Editing an antibody Fv against a stress-response A/B barrel protein

The target was Stress-response A/B barrel domain-containing protein.

Target sequence: MTIRNVVMWKLATEDPAERAEQAARIKAGLESLPAAVPEILSFEVGIDALFPGDNHDVVLIGDFADAEALQRYIDAPAHKEVAGYIRTVVGGRSAVDFEL

Starting Fv, numbered sequentially along each chain: VH: QVQLVQSGAEVKKPGASVKVSCKASGYTGERSEMNWVRQATGQGLEWMGWMDLKDGDTGYAQKFQGRVTMTRNTSISTAYMELSSLRSEDTAVYYCAREVWHLISRKAELREVWGQGTTVTVSS VL: QSVLTQPPSVSAAPGQKVTISCSGSSSNIGGNSVYWYQQLPGTAPKLLIYSNSSRPSGIPDRFSGSKSGTSATLGITGLQTGDEADYYCGTWDSSLGEAFVFGGGTKLTVL

Computed backbone of the complex, before any changes:
Amino acid sequence: MTIRNVVMWKLATEDPAERAEQAARIKAGLESLPAAVPEILSFEVGIDALFPGDNHDVVLIGDFADAEALQRYIDAPAHKEVAGYIRTVVGGRSAVDFEL
Amino acid sequence: QVQLVQSGAEVKKPGASVKVSCKASGYTGERSEMNWVRQATGQGLEWMGWMDLKDGDTGYAQKFQGRVTMTRNTSISTAYMELSSLRSEDTAVYYCAREVWHLISRKAELREVWGQGTTVTVSS
Amino acid sequence: QSVLTQPPSVSAAPGQKVTISCSGSSSNIGGNSVYWYQQLPGTAPKLLIYSNSSRPSGIPDRFSGSKSGTSATLGITGLQTGDEADYYCGTWDSSLGEAFVFGGGTKLTVL
């Protein structure tokens, strides 16, 4: 069954300029993944437009063929590189993985 | 309240291994990582690596690749750092440090707690 | 030999202000959050500042942090004799595969 992965991140910084720069860098890194990770069936990244600093800052919505494909995506070198940066700037992460 | 209690001092010969434990208590947070940092007498802090306490994923400083292994036993809330092929230059105080992030009033706040340190002496 | 450069020592009188600098590069301070640590004699380090300028709960507002370009600064006002300690900056460094690096440390003496 297709799995939809939804992840939201809350950035640690309280400085608006840093928040915008870090969110943009996260989005760019995530958007580079479909070219490197064939398990990704669809991939959408959003930056909070209305309440920066109040809402979570970045959202990822990705679709995978099954749980095993999601795990291969998680383990992919390209993903680990992007996740490596994210972990250095994020203070909160929430995720839901559900069947379509 | 997070508290970290490390294992006691160790004396080792060159070529041996040491395994330092760090027991964490009171953790509940958005994410938690354990870092290991060492400090030789009269010297600065040196980062060795990190471990995600939930899934066990790790990243090691290049200097220690191949010699360091970080593990955890979640049932007893304890993290471990093992350093092999010890040399006299590995004589230091070894610290565990835990990052705990909380969402408070929609802001991410960091609390970082350090263990008391474990002295490891490597002598021939 | 740290990739982050701090003055080896600074001093000031009680009640005064001191700043401690930390110089790095685009691969560390320039692109990543800066942390500051206090290490009192004979104790483990303690986090003073994270995310360039944020203070953990319990750290008084006389400790402040800022960052400009590839440099960061820790400010301490209203100096007290209990502030005598070693102070370290730290940040992630992308050129080292997302490794954390500390500055060499600055010894603060309160005279």

All structures and effects on binding were computed, not measured.

1. The VL S33N variant's affinity was estimated to be far higher than that of the starting design. In CDR-L1, serine had only grazed target Q22, whereas asparagine hydrogen-bonded to it, probably thanks to its longer reach. VL N32, K67 and E98 also picked up contacts with target T88, E18 and G84, respectively, although VH R106 lost its salt bridge to target D54. This variant became the parent sequence.

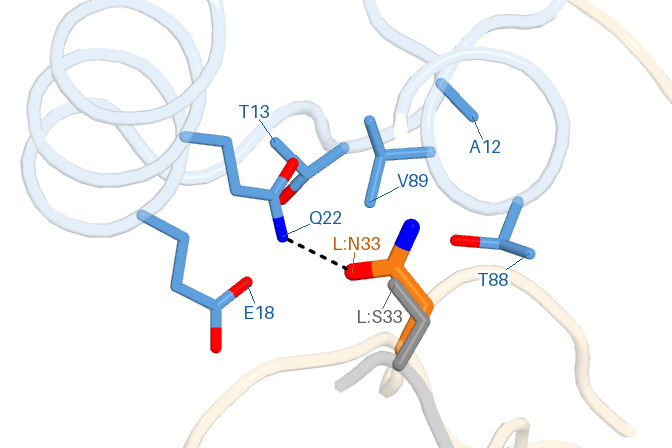
VL S33N, with the old side chain in gray, the new one in orange, and target residues including E18, Q22 and T88 in blue. Dashes in these pictures mark polar contacts in a single prediction; the text counts only contacts that most of the models share.

2. The short version for VH W101Y: much worse predicted binding. This CDR-H3 tryptophan had rested against target A12 and G91. The tyrosine variant could not be placed reliably on the target, so there were no new contacts to explain the drop. The edit was left out.

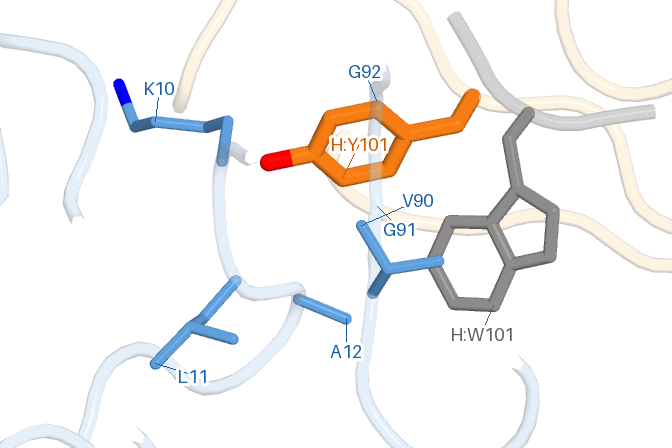
VH W101Y, shown with target K10 through A12 and V90 through G92.

3. With VH R106G included, the binder was expected to outbind the parent sequence. The CDR-H3 arginine had leaned on target D54 while its backbone hydrogen-bonded to target K10. Glycine gave up the packing but kept the backbone bond, and VL S94 gained a hydrogen bond to target R25. The backbone seemed to be the useful part here, and glycine's flexibility may have helped it settle. The edit joined the parent sequence.

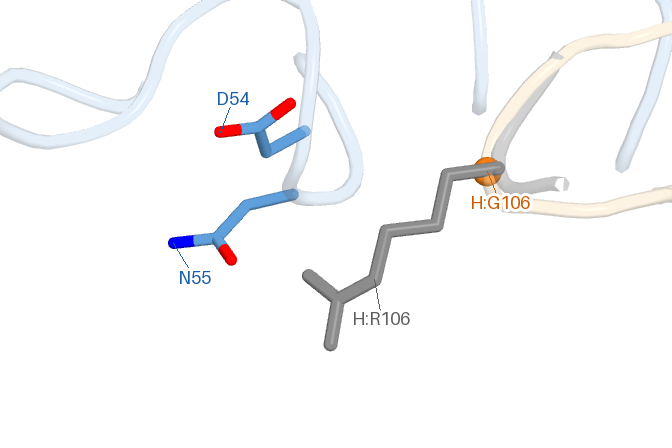
VH R106G beside target D54 and N55.

4. For VH W101Y, now on the updated parent sequence, the model expected binding to fall sharply. Tyrosine touched target A12 and G91, as tryptophan had. VL G31 gained a backbone hydrogen bond to target R25, but a set of polar VL contacts disappeared: the hydrogen bonds from VL N32 to target T88 and from VL S51 to the target A12 backbone, and the salt bridge from VL K67 to target E18. The smaller ring may have seated the Fv differently. Tryptophan stayed.

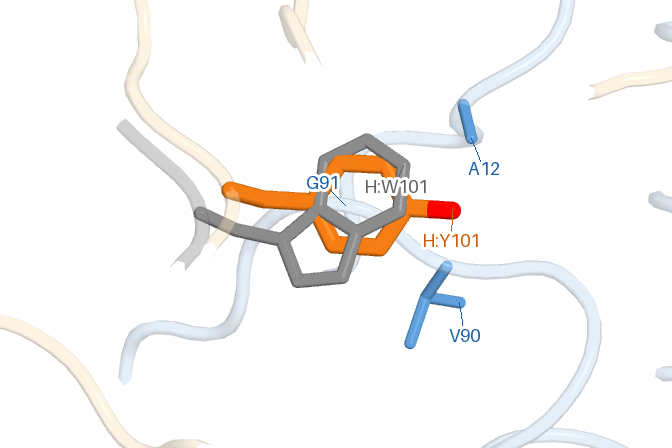
VH W101Y with target A12, V90 and G91.

5. The VH G106P variant's affinity was estimated to be far below that of the parent sequence. Glycine had bonded to target K10 through its backbone, and no trustworthy bound structure emerged for proline. Proline lacks an amide hydrogen and restricts backbone angles, either of which could have spoiled that arrangement in CDR-H3. Glycine was retained.

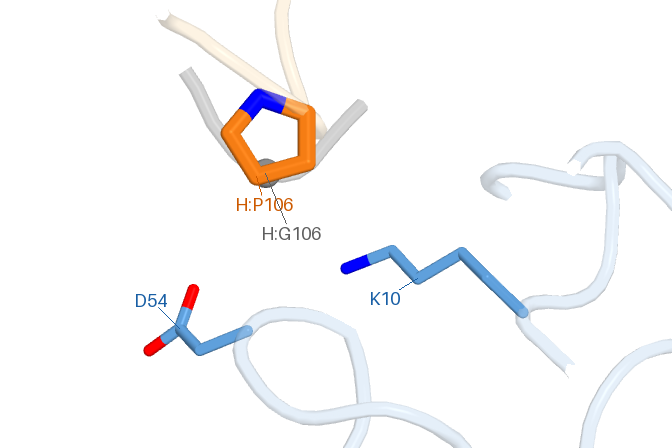
VH G106P near target K10 and D54.

6. For VL E98Y, the prediction in brief was weaker binding. The CDR-L3 glutamate had formed a salt bridge with target R25 and lain against target G84 and Y85. Tyrosine kept that packing and extended it to target T88, but offered R25 only a hydrogen bond. The VL contacts also shifted as in step 4. The extra surface apparently did not make up for the lost charge pairing and polar contacts, and the edit was dropped.

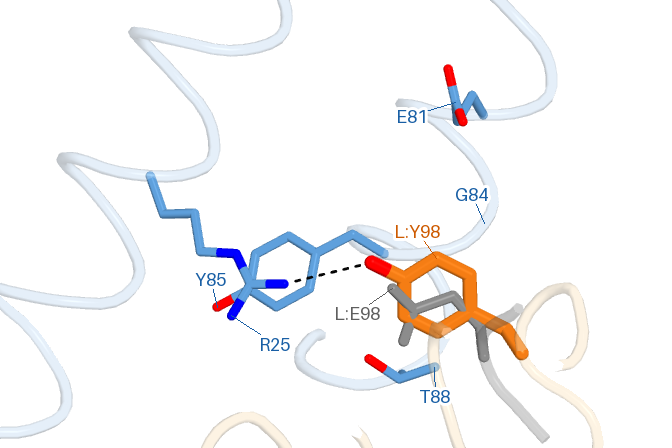
VL E98Y among target R25, E81, G84, Y85 and T88.

7. With VH L103E in place, the binder was predicted to underperform the parent sequence by a wide margin. Leucine in CDR-H3 had packed against target K10. An acid might look like a natural partner for lysine, but glutamate made no lasting target contact, and the polar VL contacts lost in step 4 went too. Leucine had probably been using the lysine's hydrocarbon stem, which suits a nonpolar neighbor. It was kept.

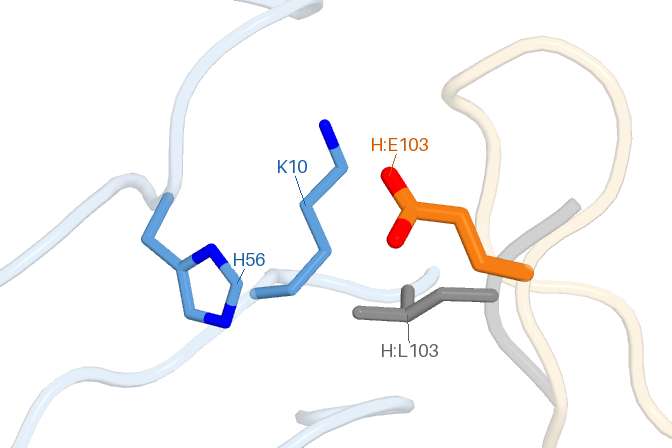
VH L103E alongside target K10 and H56.

8. For VL E98W, the model expected binding to fall. Tryptophan covered target G84, Y85 and T88 and hydrogen-bonded to target E81, but glutamate's salt bridge to target R25 was gone, and the VL contacts again rearranged as in step 4. Together with the tyrosine result, this suggested that a flexible acid suited the position better than a large ring. Glutamate remained.

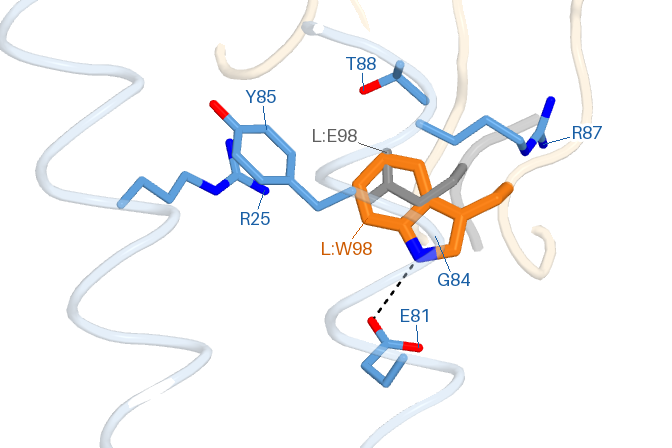
VL E98W with target residues including R25, E81, G84, Y85 and T88.

9. The VH W50Y variant's affinity was estimated to be close to that of the parent sequence. Both residues packed against target R87 from CDR-H2. Either aromatic ring can offer arginine a flat surface, which may explain the tolerance. The edit was not carried forward.

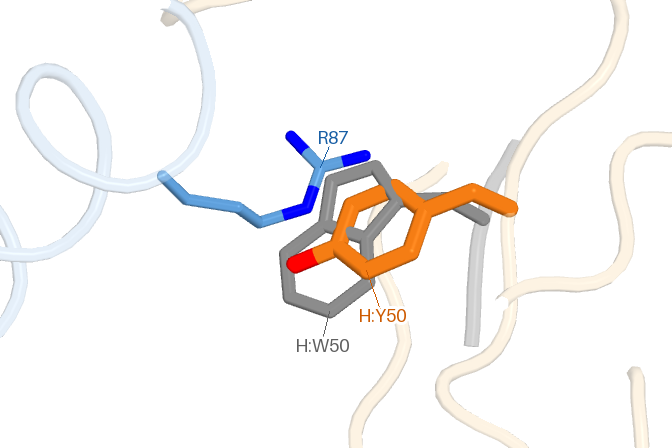
VH W50Y next to target R87.

10. The short version for VL S94W: worse predicted binding. The CDR-L3 serine had hydrogen-bonded to target R25, while tryptophan lay across target G84, Y85 and T88 instead. The VL contacts shifted as in step 4. As at VL position 98, added bulk against this target helix may have nudged the light chain away from its polar partners. Serine stayed.

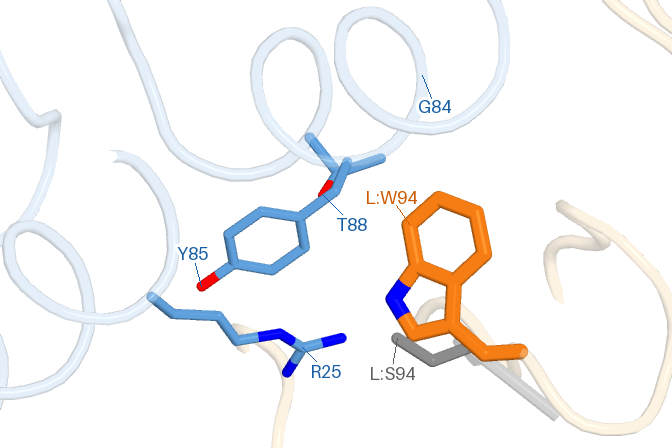
VL S94W with target R25, G84, Y85 and T88.

11. With VH R31Y included, the binder was expected to trail far behind the parent sequence. The CDR-H1 arginine had hydrogen-bonded to the backbone of target R87 and V90, despite sitting near the positive charge of R87. Tyrosine traded those bonds for packing against target V90 and R93, and the polar VL contacts lost in step 4 vanished again. Donating hydrogen bonds to the target backbone seemed to outweigh the charge repulsion. The edit was discarded.

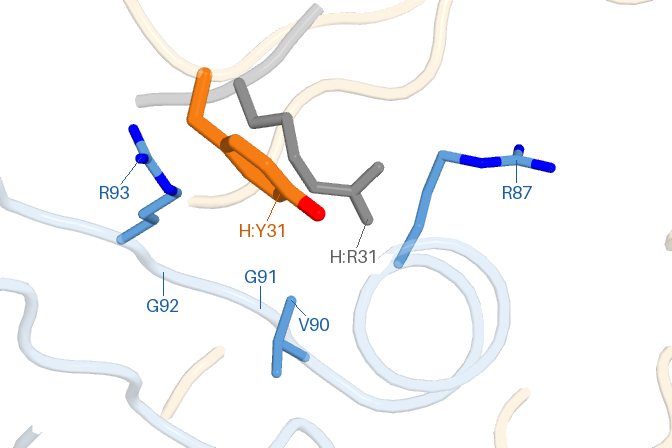
VH R31Y beside target R87 and V90 through R93.

12. For VL N52D, the model expected a steep fall in binding. The CDR-L2 asparagine had only brushed target T13 and E18, but aspartate put a negative charge close to that glutamate. VL S94 also lost its bond to target R25, while VH D52, on the other chain, gained a salt bridge to target R87. Since asparagine and aspartate are nearly the same shape, repulsion was the likeliest cause. Asparagine was retained.

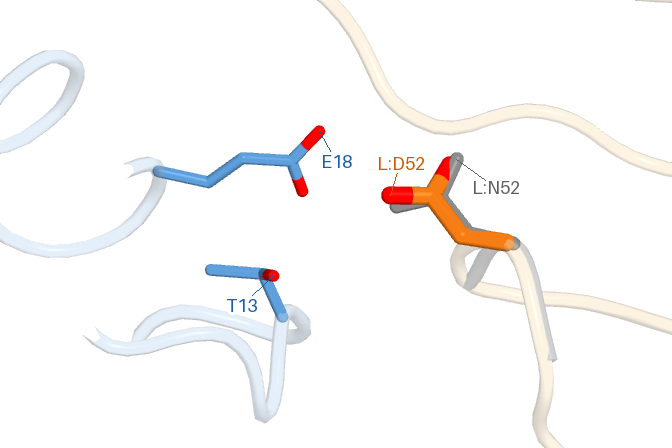
VL N52D near target T13 and E18.

13. The VL N32D variant's affinity was estimated to be higher than that of the parent sequence. In CDR-L1, aspartate preserved asparagine's hydrogen bond to target T88 and added packing against it, although VL S94 lost its bond to target R25. A carboxylate is a good acceptor for a threonine hydroxyl, so a snugger fit was a plausible reason. This variant became the parent sequence.

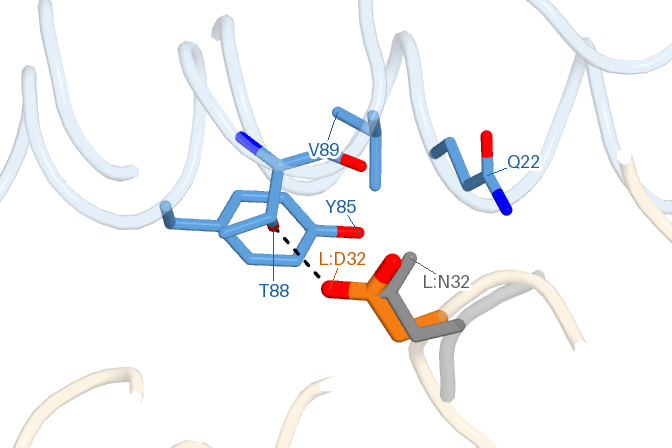
VL N32D with target Q22, Y85, T88 and V89.

14. For VH E109K, the prediction in brief was much weaker binding. The CDR-H3 glutamate had made no consistent target contact, whereas lysine formed a salt bridge with target E14. Meanwhile, VL D32 lost its packing against target T88, as did VL K67 against target E18. These contacts did not readily explain so large a drop. The edit was left out.

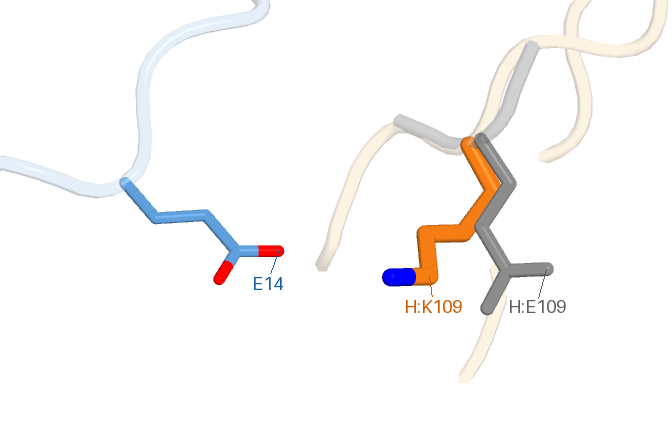
VH E109K next to target E14.

15. With VL W92A in place, the binder was predicted to track the parent sequence closely. The CDR-L3 tryptophan had touched target R87 and T88, while alanine reached only T88, and VL D32 lost its packing there. The large ring apparently contributed little overall, despite its place in the interface. The parent sequence was unchanged.

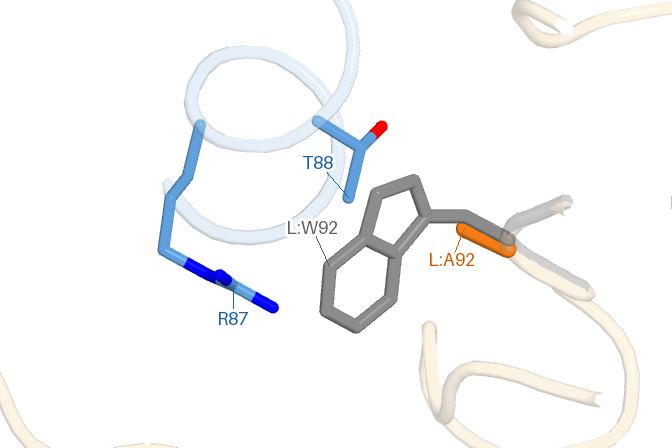
VL W92A beside target R87 and T88.

The best design overall was VL S33N + VH R106G + VL N32D. It was predicted to bind far better than the starting design, with a confidently modelled interface.

Final sequence: VH: QVQLVQSGAEVKKPGASVKVSCKASGYTGERSEMNWVRQATGQGLEWMGWMDLKDGDTGYAQKFQGRVTMTRNTSISTAYMELSSLRSEDTAVYYCAREVWHLISGKAELREVWGQGTTVTVSS VL: QSVLTQPPSVSAAPGQKVTISCSGSSSNIGGDNVYWYQQLPGTAPKLLIYSNSSRPSGIPDRFSGSKSGTSATLGITGLQTGDEADYYCGTWDSSLGEAFVFGGGTKLTVL

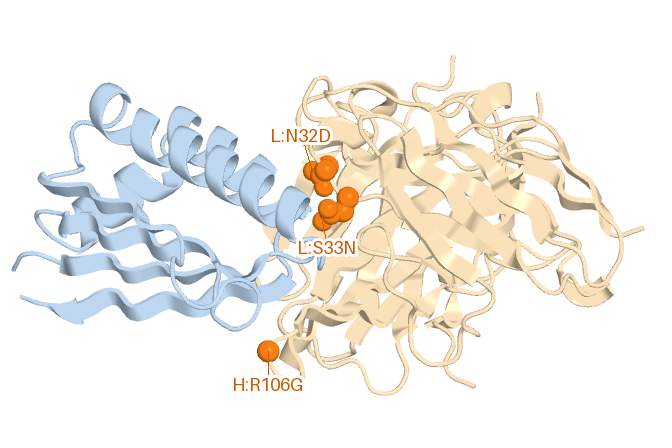
The whole final complex, with the target in pale blue, the binder in pale orange and the side chains that differ from the start as orange spheres.

Against this target, the predictions favored a CDR-H3 that met the target's K10 to A12 and G91 to G92 stretches with nonpolar side chains and a backbone hydrogen bond: tryptophan at VH 101, leucine at VH 103 and glycine at VH 106. They also favored arginine at VH 31 for bonding to the target backbone. Target R87 was held by a salt bridge from VH E33, which was never varied, and by an aromatic at VH 50, where tyrosine served about as well as tryptophan.

Along the target helices, the predictions favored modest polar side chains: asparagine at VL 33 for target Q22, aspartate at VL 32 for target T88, and glutamate at VL 98 near target R25, G84 and Y85. VL 92 did not appear to need a large ring.

They disfavored bulky aromatics at VL 94 and 98, tyrosine at VH 31 and 101, proline at VH 106, glutamate at VH 103, lysine at VH 109, and an acid at VL 52 beside target E18. A new local contact was generally a poor trade when it came with the loss of the light chain's contacts at both target E18 and T88.